Target, a TlpA family protein disulfide reductase from a Marinimicrobia bacterium (possibly a single domain): MLDSGPVLIDFWALWCAPCMKAMRHLDDLQEKYRDQGLTVLGINLDTERSRSKVRSYIRSKGYGFTVALDPSQESYRRLNGTAMPFTLLVNSTGKIVYRHSGYMPGDEKILESEIQSIITSQERLQ

Starting design, a 66-residue minibinder: MSEIEIQLEKLLKKLKDPSVSKAEIKAIGKEGMRLFDELFKESDDEKTIQFYLRFLVAFPKKNSIN

A model of the two together, with the target as the first chain:
Amino acid sequence: MLDSGPVLIDFWALWCAPCMKAMRHLDDLQEKYRDQGLTVLGINLDTERSRSKVRSYIRSKGYGFTVALDPSQESYRRLNGTAMPFTLLVNSTGKIVYRHSGYMPGDEKILESEIQSIITSQERLQ
Amino acid sequence: MSEIEIQLEKLLKKLKDPSVSKAEIKAIGKEGMRLFDELFKESDDEKTIQFYLRFLVAFPKKNSIN
């Protein structure tokens, strides 16, 4: 994933209504920037008991980004998640260049500008 | 590079192998979790976080729900 460009990581759960709004925008961002190297990874934090509900939800929305489960929430804890949604943008060298908790309308525009900045910097290095 | 980091690099190489089985992926995840528990006891610096991110992002395609 990092070998081909930046990775947008989003931590979410079924009970998190702001996560649901943010994920629509994440799907839009992947579609827009995928050919420029962006990969979007959704990490679900619901318990193991909810696995089938998580799968059904993602299928019903038709989101194209990759979804992985972390029912222990270990990744969220290690990366100092404090509120959901929790969003990280990691550049191709593995460095975190954007870290954000919560979602308010307009946050997706800030996130998109950070994605554009990474892509522009990578093009100048080529 | 510590002994733990060397073992983690070996696990990452196994994950990138296209022939790796689902059983191997689960075993790598379990062992990786154990090794990162030990590594984070030693340090939580940017190098350790960056290593963890490399490991975290290597799993989704092989262990995703979609």

The site combines a largely hydrophobic set of target strand residues, including L41, I43, V67, V90 and I96, with flanking helices that carry V54, R55, E74, R78 and L79. The binder lays helix 3 across it, while helix 2 approaches target R78 and the C-terminal loop runs beside target V67.

All structures here are predictions, and every effect comes from comparing computed interfaces, not from measurement. Each mutant is built on and compared with the baseline, the best design so far.

## Mutant 1: D37L

Binder D37, in helix 2, forms a salt bridge with target R78 but also lies near the like-charged E74. The mutant scores below the baseline, and no reliable pose emerges. Losing the salt bridge probably costs more than relieving the repulsion gains.

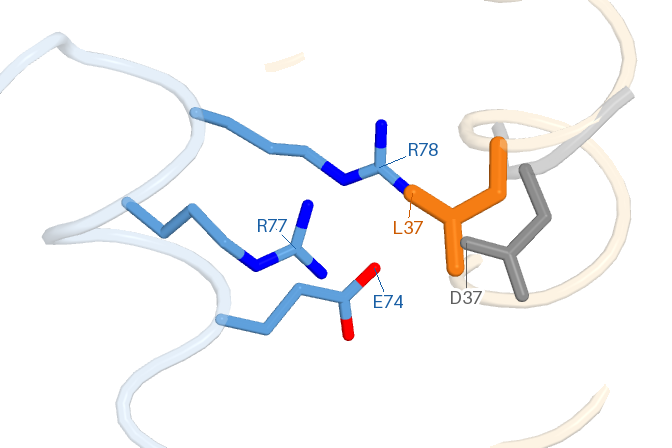
D37L laid onto the earlier pose near target E74, R77 and R78, with the old side chain gray, the new one orange and target residues blue. The close-ups each come from a single predicted structure, whose polar contacts are dashed; some don't hold up in repeat predictions, and the text doesn't count them.

## Mutant 2: S64N+I65W

In the binder's C-terminal loop, S64 grazes target T66 and V67. I65 packs against target V54, R55, V67 and L69 and makes a backbone hydrogen bond with V67. The predicted effect is negative, and the binder's placement becomes uncertain. Tryptophan may be too bulky, but this pair cannot separate the mutations.

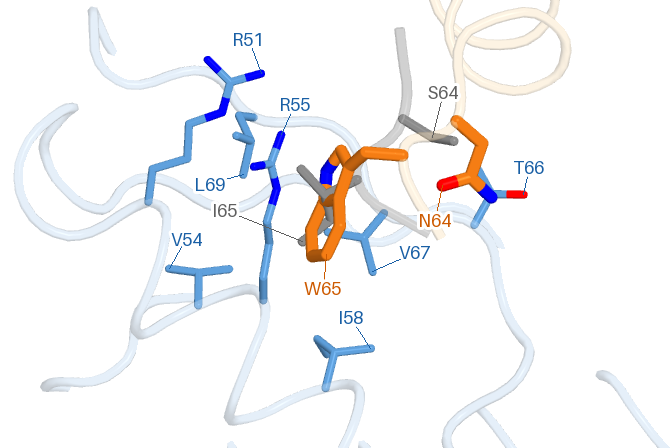
I65W and S64N beside target V54, R55, T66, V67 and L69.

## Mutant 3: Y52V

Binder Y52, in helix 3, rests against target S75, R78 and L79. With valine, the modelled interaction gets weaker. There is no dependable pose to inspect, but valine is plausibly too short to cover the same surface.

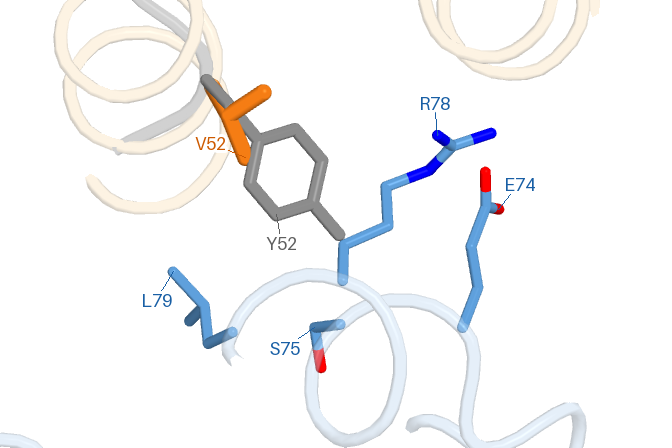
Y52V laid onto the earlier pose, with target S75, R78 and L79.

## Mutant 4: I49T+V57I

Both binder positions are in helix 3: I49 brushes target R78, L79 and I96, while V57 packs on M1 and L2. This mutant is a better predicted binder and becomes the baseline.

T49 stays peripheral, whereas I57 keeps the old contacts and reaches target V7 and I9. Binder M33 and R54 also settle against target E74 and L2, respectively. Fuller hydrophobic packing at 57 is a reasonable explanation, though neither mutation is tested alone.

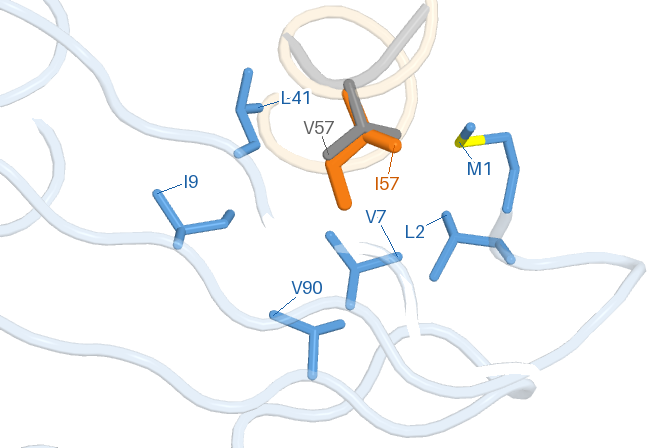
V57I among target M1, L2, V7 and I9.

## Mutant 5: I65W

This time binder I65, lying against target V54, R55, V67 and L69, changes alone. The result scores below the baseline. Tryptophan keeps the same partners and the backbone hydrogen bond, so the contacts do not explain the drop; its broad ring may simply fit less well.

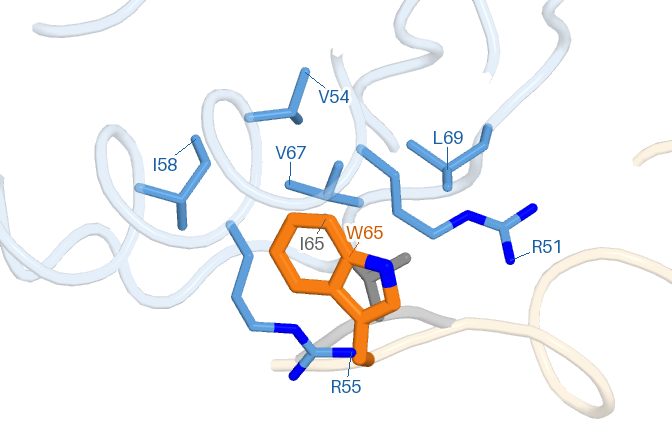
I65W with target V54, R55, V67 and L69.

## Mutant 6: I65Q

Glutamine replaces the same binder isoleucine in its mostly nonpolar patch around target V54, V67 and L69. The modelled interaction gets much weaker, and no trustworthy pose remains. A polar amide would probably give up water here without finding good hydrogen-bond partners.

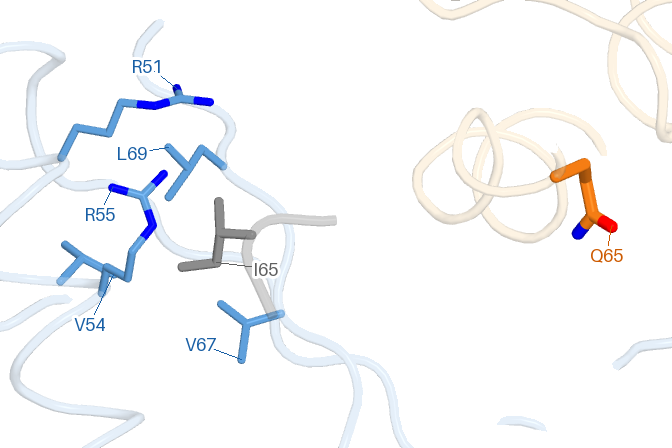
I65Q laid onto the earlier pose beside target V54, R55, V67 and L69.

## Mutant 7: F40P

Binder F40, in helix 2, leans on target R78. Proline makes a poorer predicted binder. It has no lasting target contact, and binder R54 and K61 lose their packing on target L2 and M1. Besides removing the ring, proline may distort the helix, since it lacks a backbone NH.

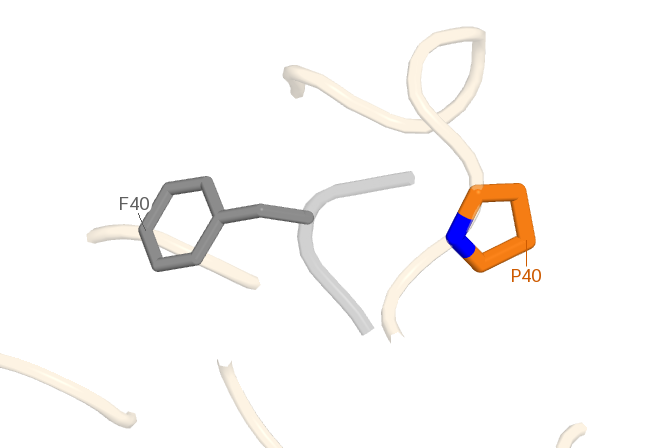
F40P with the old binder laid onto the new pose and no target residue close enough to draw.

## Mutant 8: A58V

Binder A58, in helix 3, has no stable contact with the target. The predicted effect is positive, and V58 joins T49 and I57 in the baseline.

Valine makes no stable contact either, and some packing disappears, including that of binder I57 on target I9. The contacts leave the gain unexplained; better packing within the binder is one possibility.

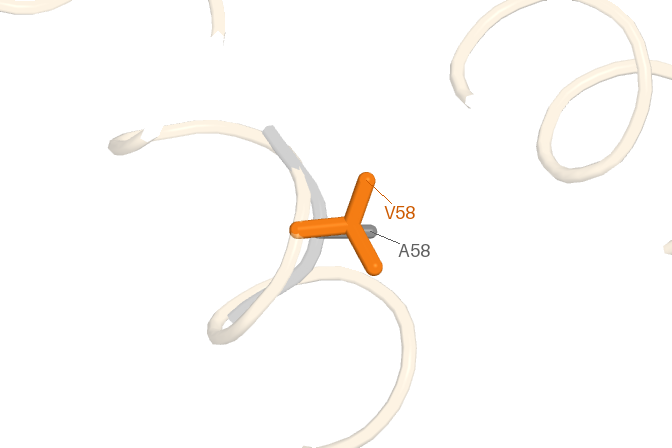
A58V, with no target residue near enough to draw.

## Mutant 9: E46N

Binder E46, in helix 3, only skims target K95. The mutant scores below the baseline. Asparagine loses even that light touch, and removing a negative charge near a lysine may sacrifice some electrostatic attraction.

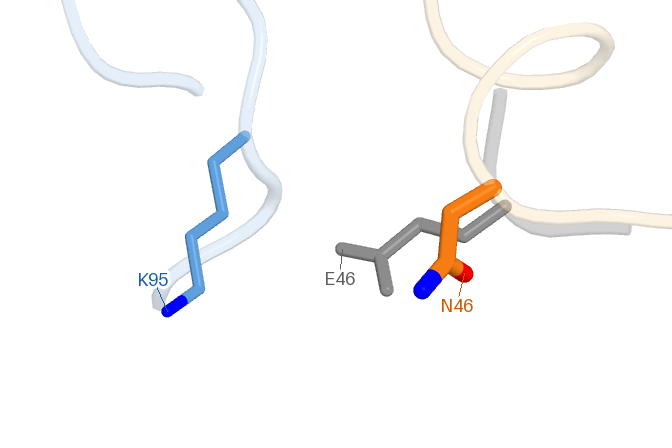
E46N near target K95.

## Mutant 10: F36Y+E46N

The same mutation near target K95 is paired with one at binder F36, a helix 2 residue that grazes target R78. The pair scores far below the baseline and yields no credible pose. Since E46N alone costs less, F36Y appears to add harm, perhaps by placing a hydroxyl in nonpolar surroundings.

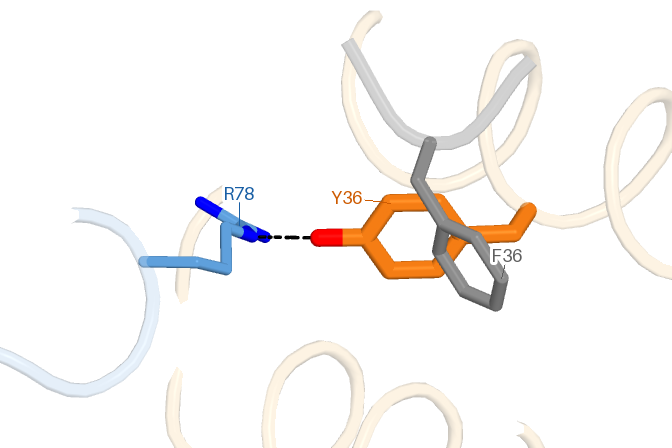
F36Y near target R78.

## Mutant 11: K61I

Binder K61, in helix 3, lightly touches target S4, T39, L41 and T66. The modelled interaction is essentially unchanged, so the baseline stays. Isoleucine packs on target L41, but binder K16 loses its salt bridge with target D3, and binder P60 leaves target A68. The gain and losses may cancel.

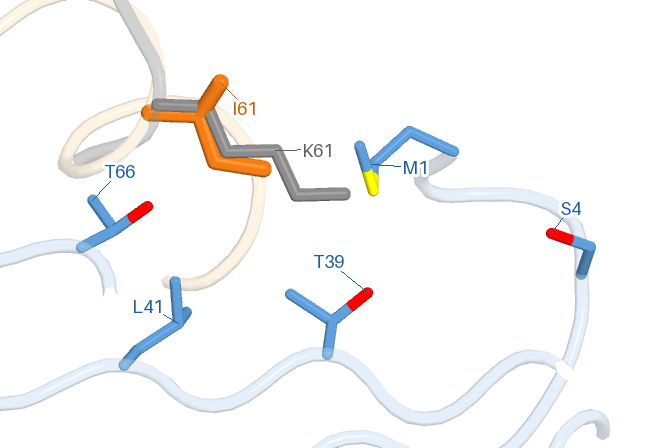
K61I among target S4, T39, L41 and T66.

## Mutant 12: Y52M

Methionine replaces the binder tyrosine that covers target S75, R78 and L79. The mutant scores level with the baseline and is not kept. M52 retains those partners, while binder L56 gains target I9 and binder P60 loses target A68. Taken with Y52V, this suggests that reach matters more here than aromaticity.

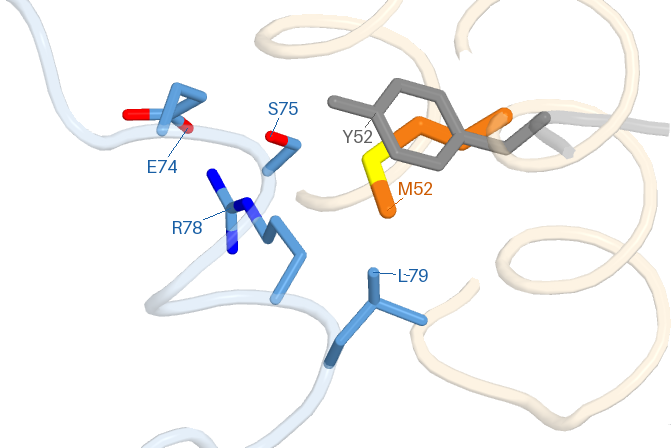
Y52M against target S75, R78 and L79.

## Mutant 13: M33K+Q50H

Binder M33, in helix 2, now just brushes target S72 and E74, and Q50, in helix 3, packs on target G94. The predicted effect is negative. Yet K33 forms a salt bridge with E74 and H50 still meets G94, so the contacts offer no clear cause. A new salt bridge does not guarantee a net gain.

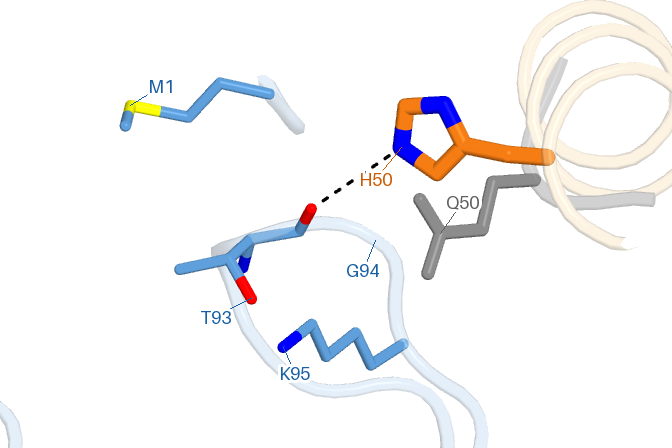
Q50H beside target T93, G94 and K95.

## Mutant 14: L53R

Binder L53, in helix 3, nestles against target L79, V90 and I96. Arginine gives a much poorer predicted binder, whose position cannot be assigned with confidence. Burying a long, charged side chain in this hydrophobic cluster is probably costly.

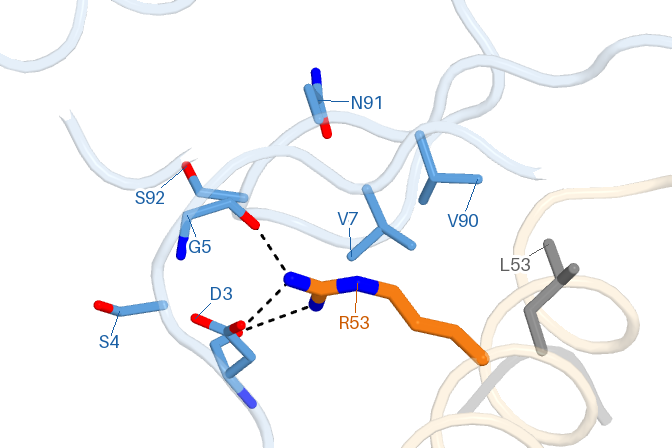
L53R, drawn with target D3, S4, V7 and V90.

## Mutant 15: P60M

Binder P60, late in helix 3, contacts target L41 and A68. The modelled interaction gets much stronger, and M60 enters the baseline.

Methionine keeps those partners and extends to target I43 and D70. Elsewhere, binder K16, Q50 and R54 gain packing on target D3, K95 and L2, respectively. The long, flexible side chain probably fills space that proline leaves empty, and restoring a backbone NH may also steady the helix.

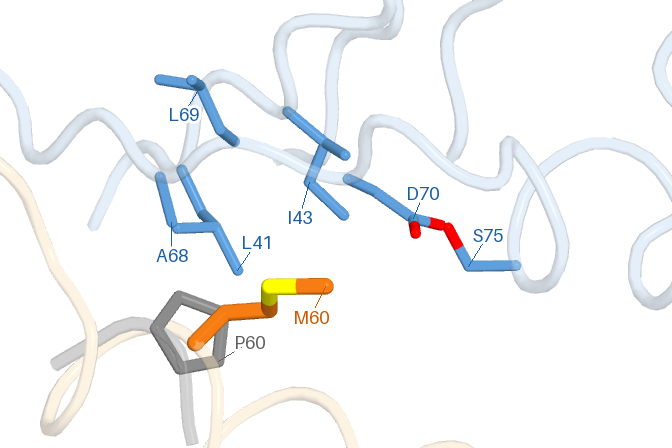
P60M among target L41, I43, A68 and D70.

## Mutant 16: I65Y

Binder I65 still packs on target V54, R55, V67 and L69, and its backbone now hydrogen-bonds to R55 as well as V67. Tyrosine scores below the baseline. It keeps the packing partners and the V67 bond but loses the R55 bond. As with tryptophan, a flat ring seems to suit this patch less than a compact aliphatic group.

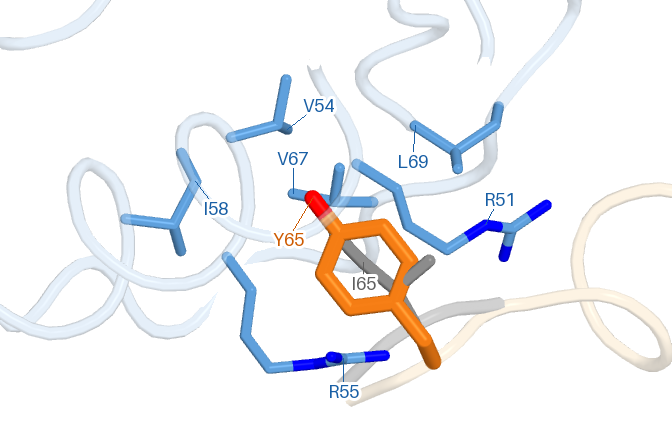
I65Y with target V54, R55, V67 and L69.

## Mutant 17: L53Q+S64Q

Binder L53 sits against target L79, V90 and I96, while S64 skims T66, V67 and A68. Together, the glutamines make a poorer predicted binder.

Q53 hydrogen-bonds to the backbone of target G94 but loses L79, and Q64 packs on target T66. Binder Q50 also loses target G94 and K95. Polarity at 53 is a plausible cause, given L53R, but S64Q may contribute.

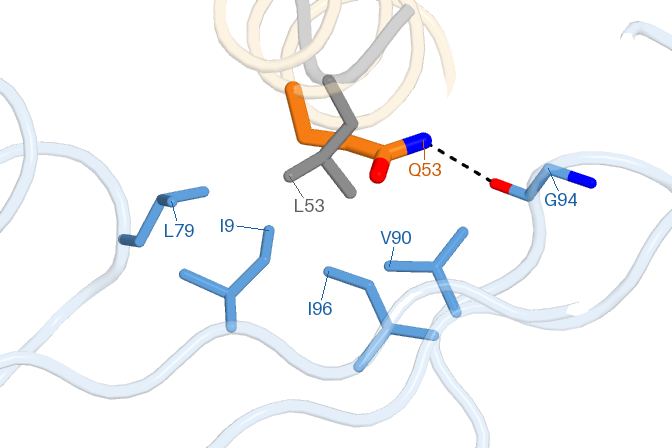
L53Q among target L79, V90, G94 and I96.

## Mutant 18: L53V

A smaller hydrophobic residue replaces the binder leucine facing target L79, V90 and I96. The predicted effect is about neutral, and leucine stays. Valine loses L79, but binder L56 and I57 pick up target I43 and V90, which may compensate. Hydrophobic character seems to matter more at 53 than exact size.

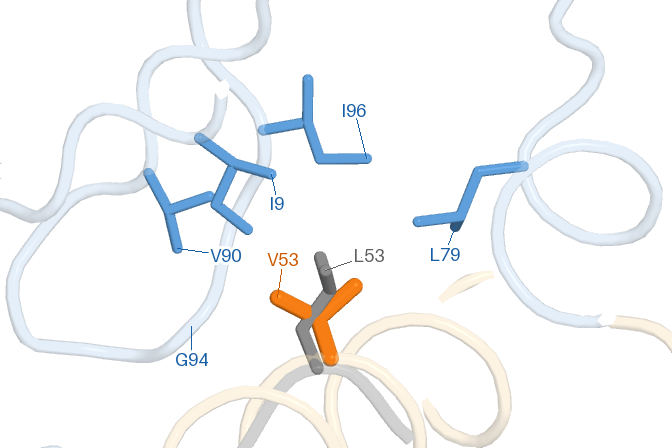
L53V among target L79, V90 and I96.

## Mutant 19: M33N+I65W

Binder M33 packs on target E74, and I65 occupies its patch at target V54, R55, V67 and L69. The modelled interaction gets weaker.

N33 adds hydrogen bonds to target R78, and binder D37 gains a salt bridge with target R77. W65 reaches target I58 but loses the backbone hydrogen bonds to R55 and V67. Tryptophan is the likelier cause, since it also scores lower alone, though the effect of M33N is not isolated.

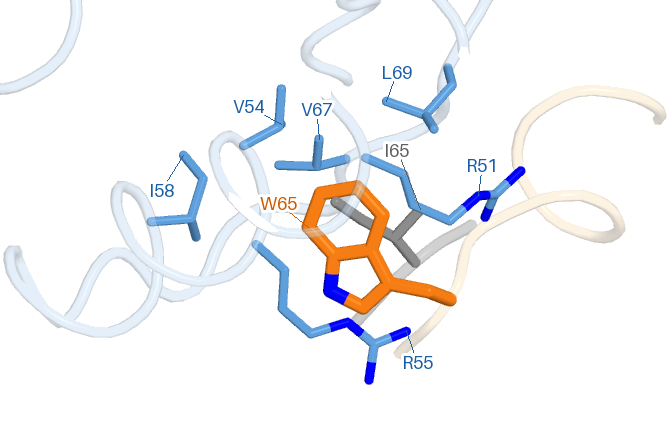
I65W with target V54, R55, I58, V67 and L69.

## The final design

The best design is mutant 15, carrying I49T+V57I+A58V+P60M. It scores far above the start, and its interface is predicted with confidence.

Final sequence: MSEIEIQLEKLLKKLKDPSVSKAEIKAIGKEGMRLFDELFKESDDEKTTQFYLRFLIVFMKKNSIN

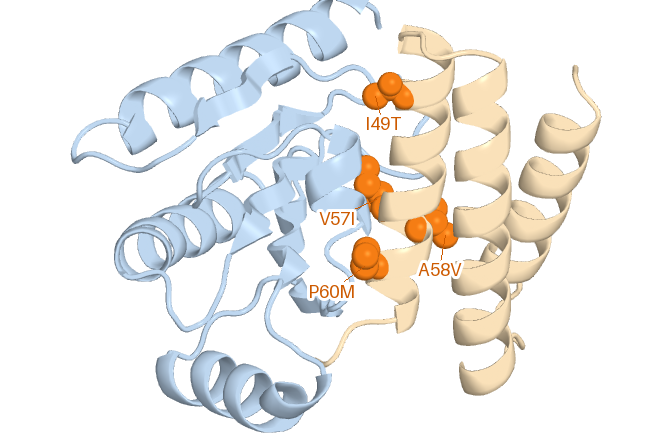
The final complex, with the target pale blue, the binder pale orange and side chains that differ from the start as orange spheres.

## What this target wants

The predictions favor a hydrophobic face on binder helix 3. Methionine at 60, reaching target L41, I43 and A68, gives the largest gain. Position 53 takes leucine or valine against target V90 and I96, and position 52 takes a long side chain, tyrosine or methionine, across target S75, R78 and L79. Isoleucine at 57 packs near the target's N-terminus, although its benefit is seen only together with T49. Valine at 58 is favored without steady target contact.

Around this core, the predictions favor isoleucine at binder 65, with its backbone paired to target V67. They also favor keeping binder D37 and F40 against target R78, along with the peripheral E46 and probably F36.

They argue against arginine, and possibly glutamine, at 53, aromatic rings or glutamine at 65, a short side chain at 52, and proline at 40 or 60. Mutants that add polar contacts at binder 33 bring no net predicted gain in the pairs tried.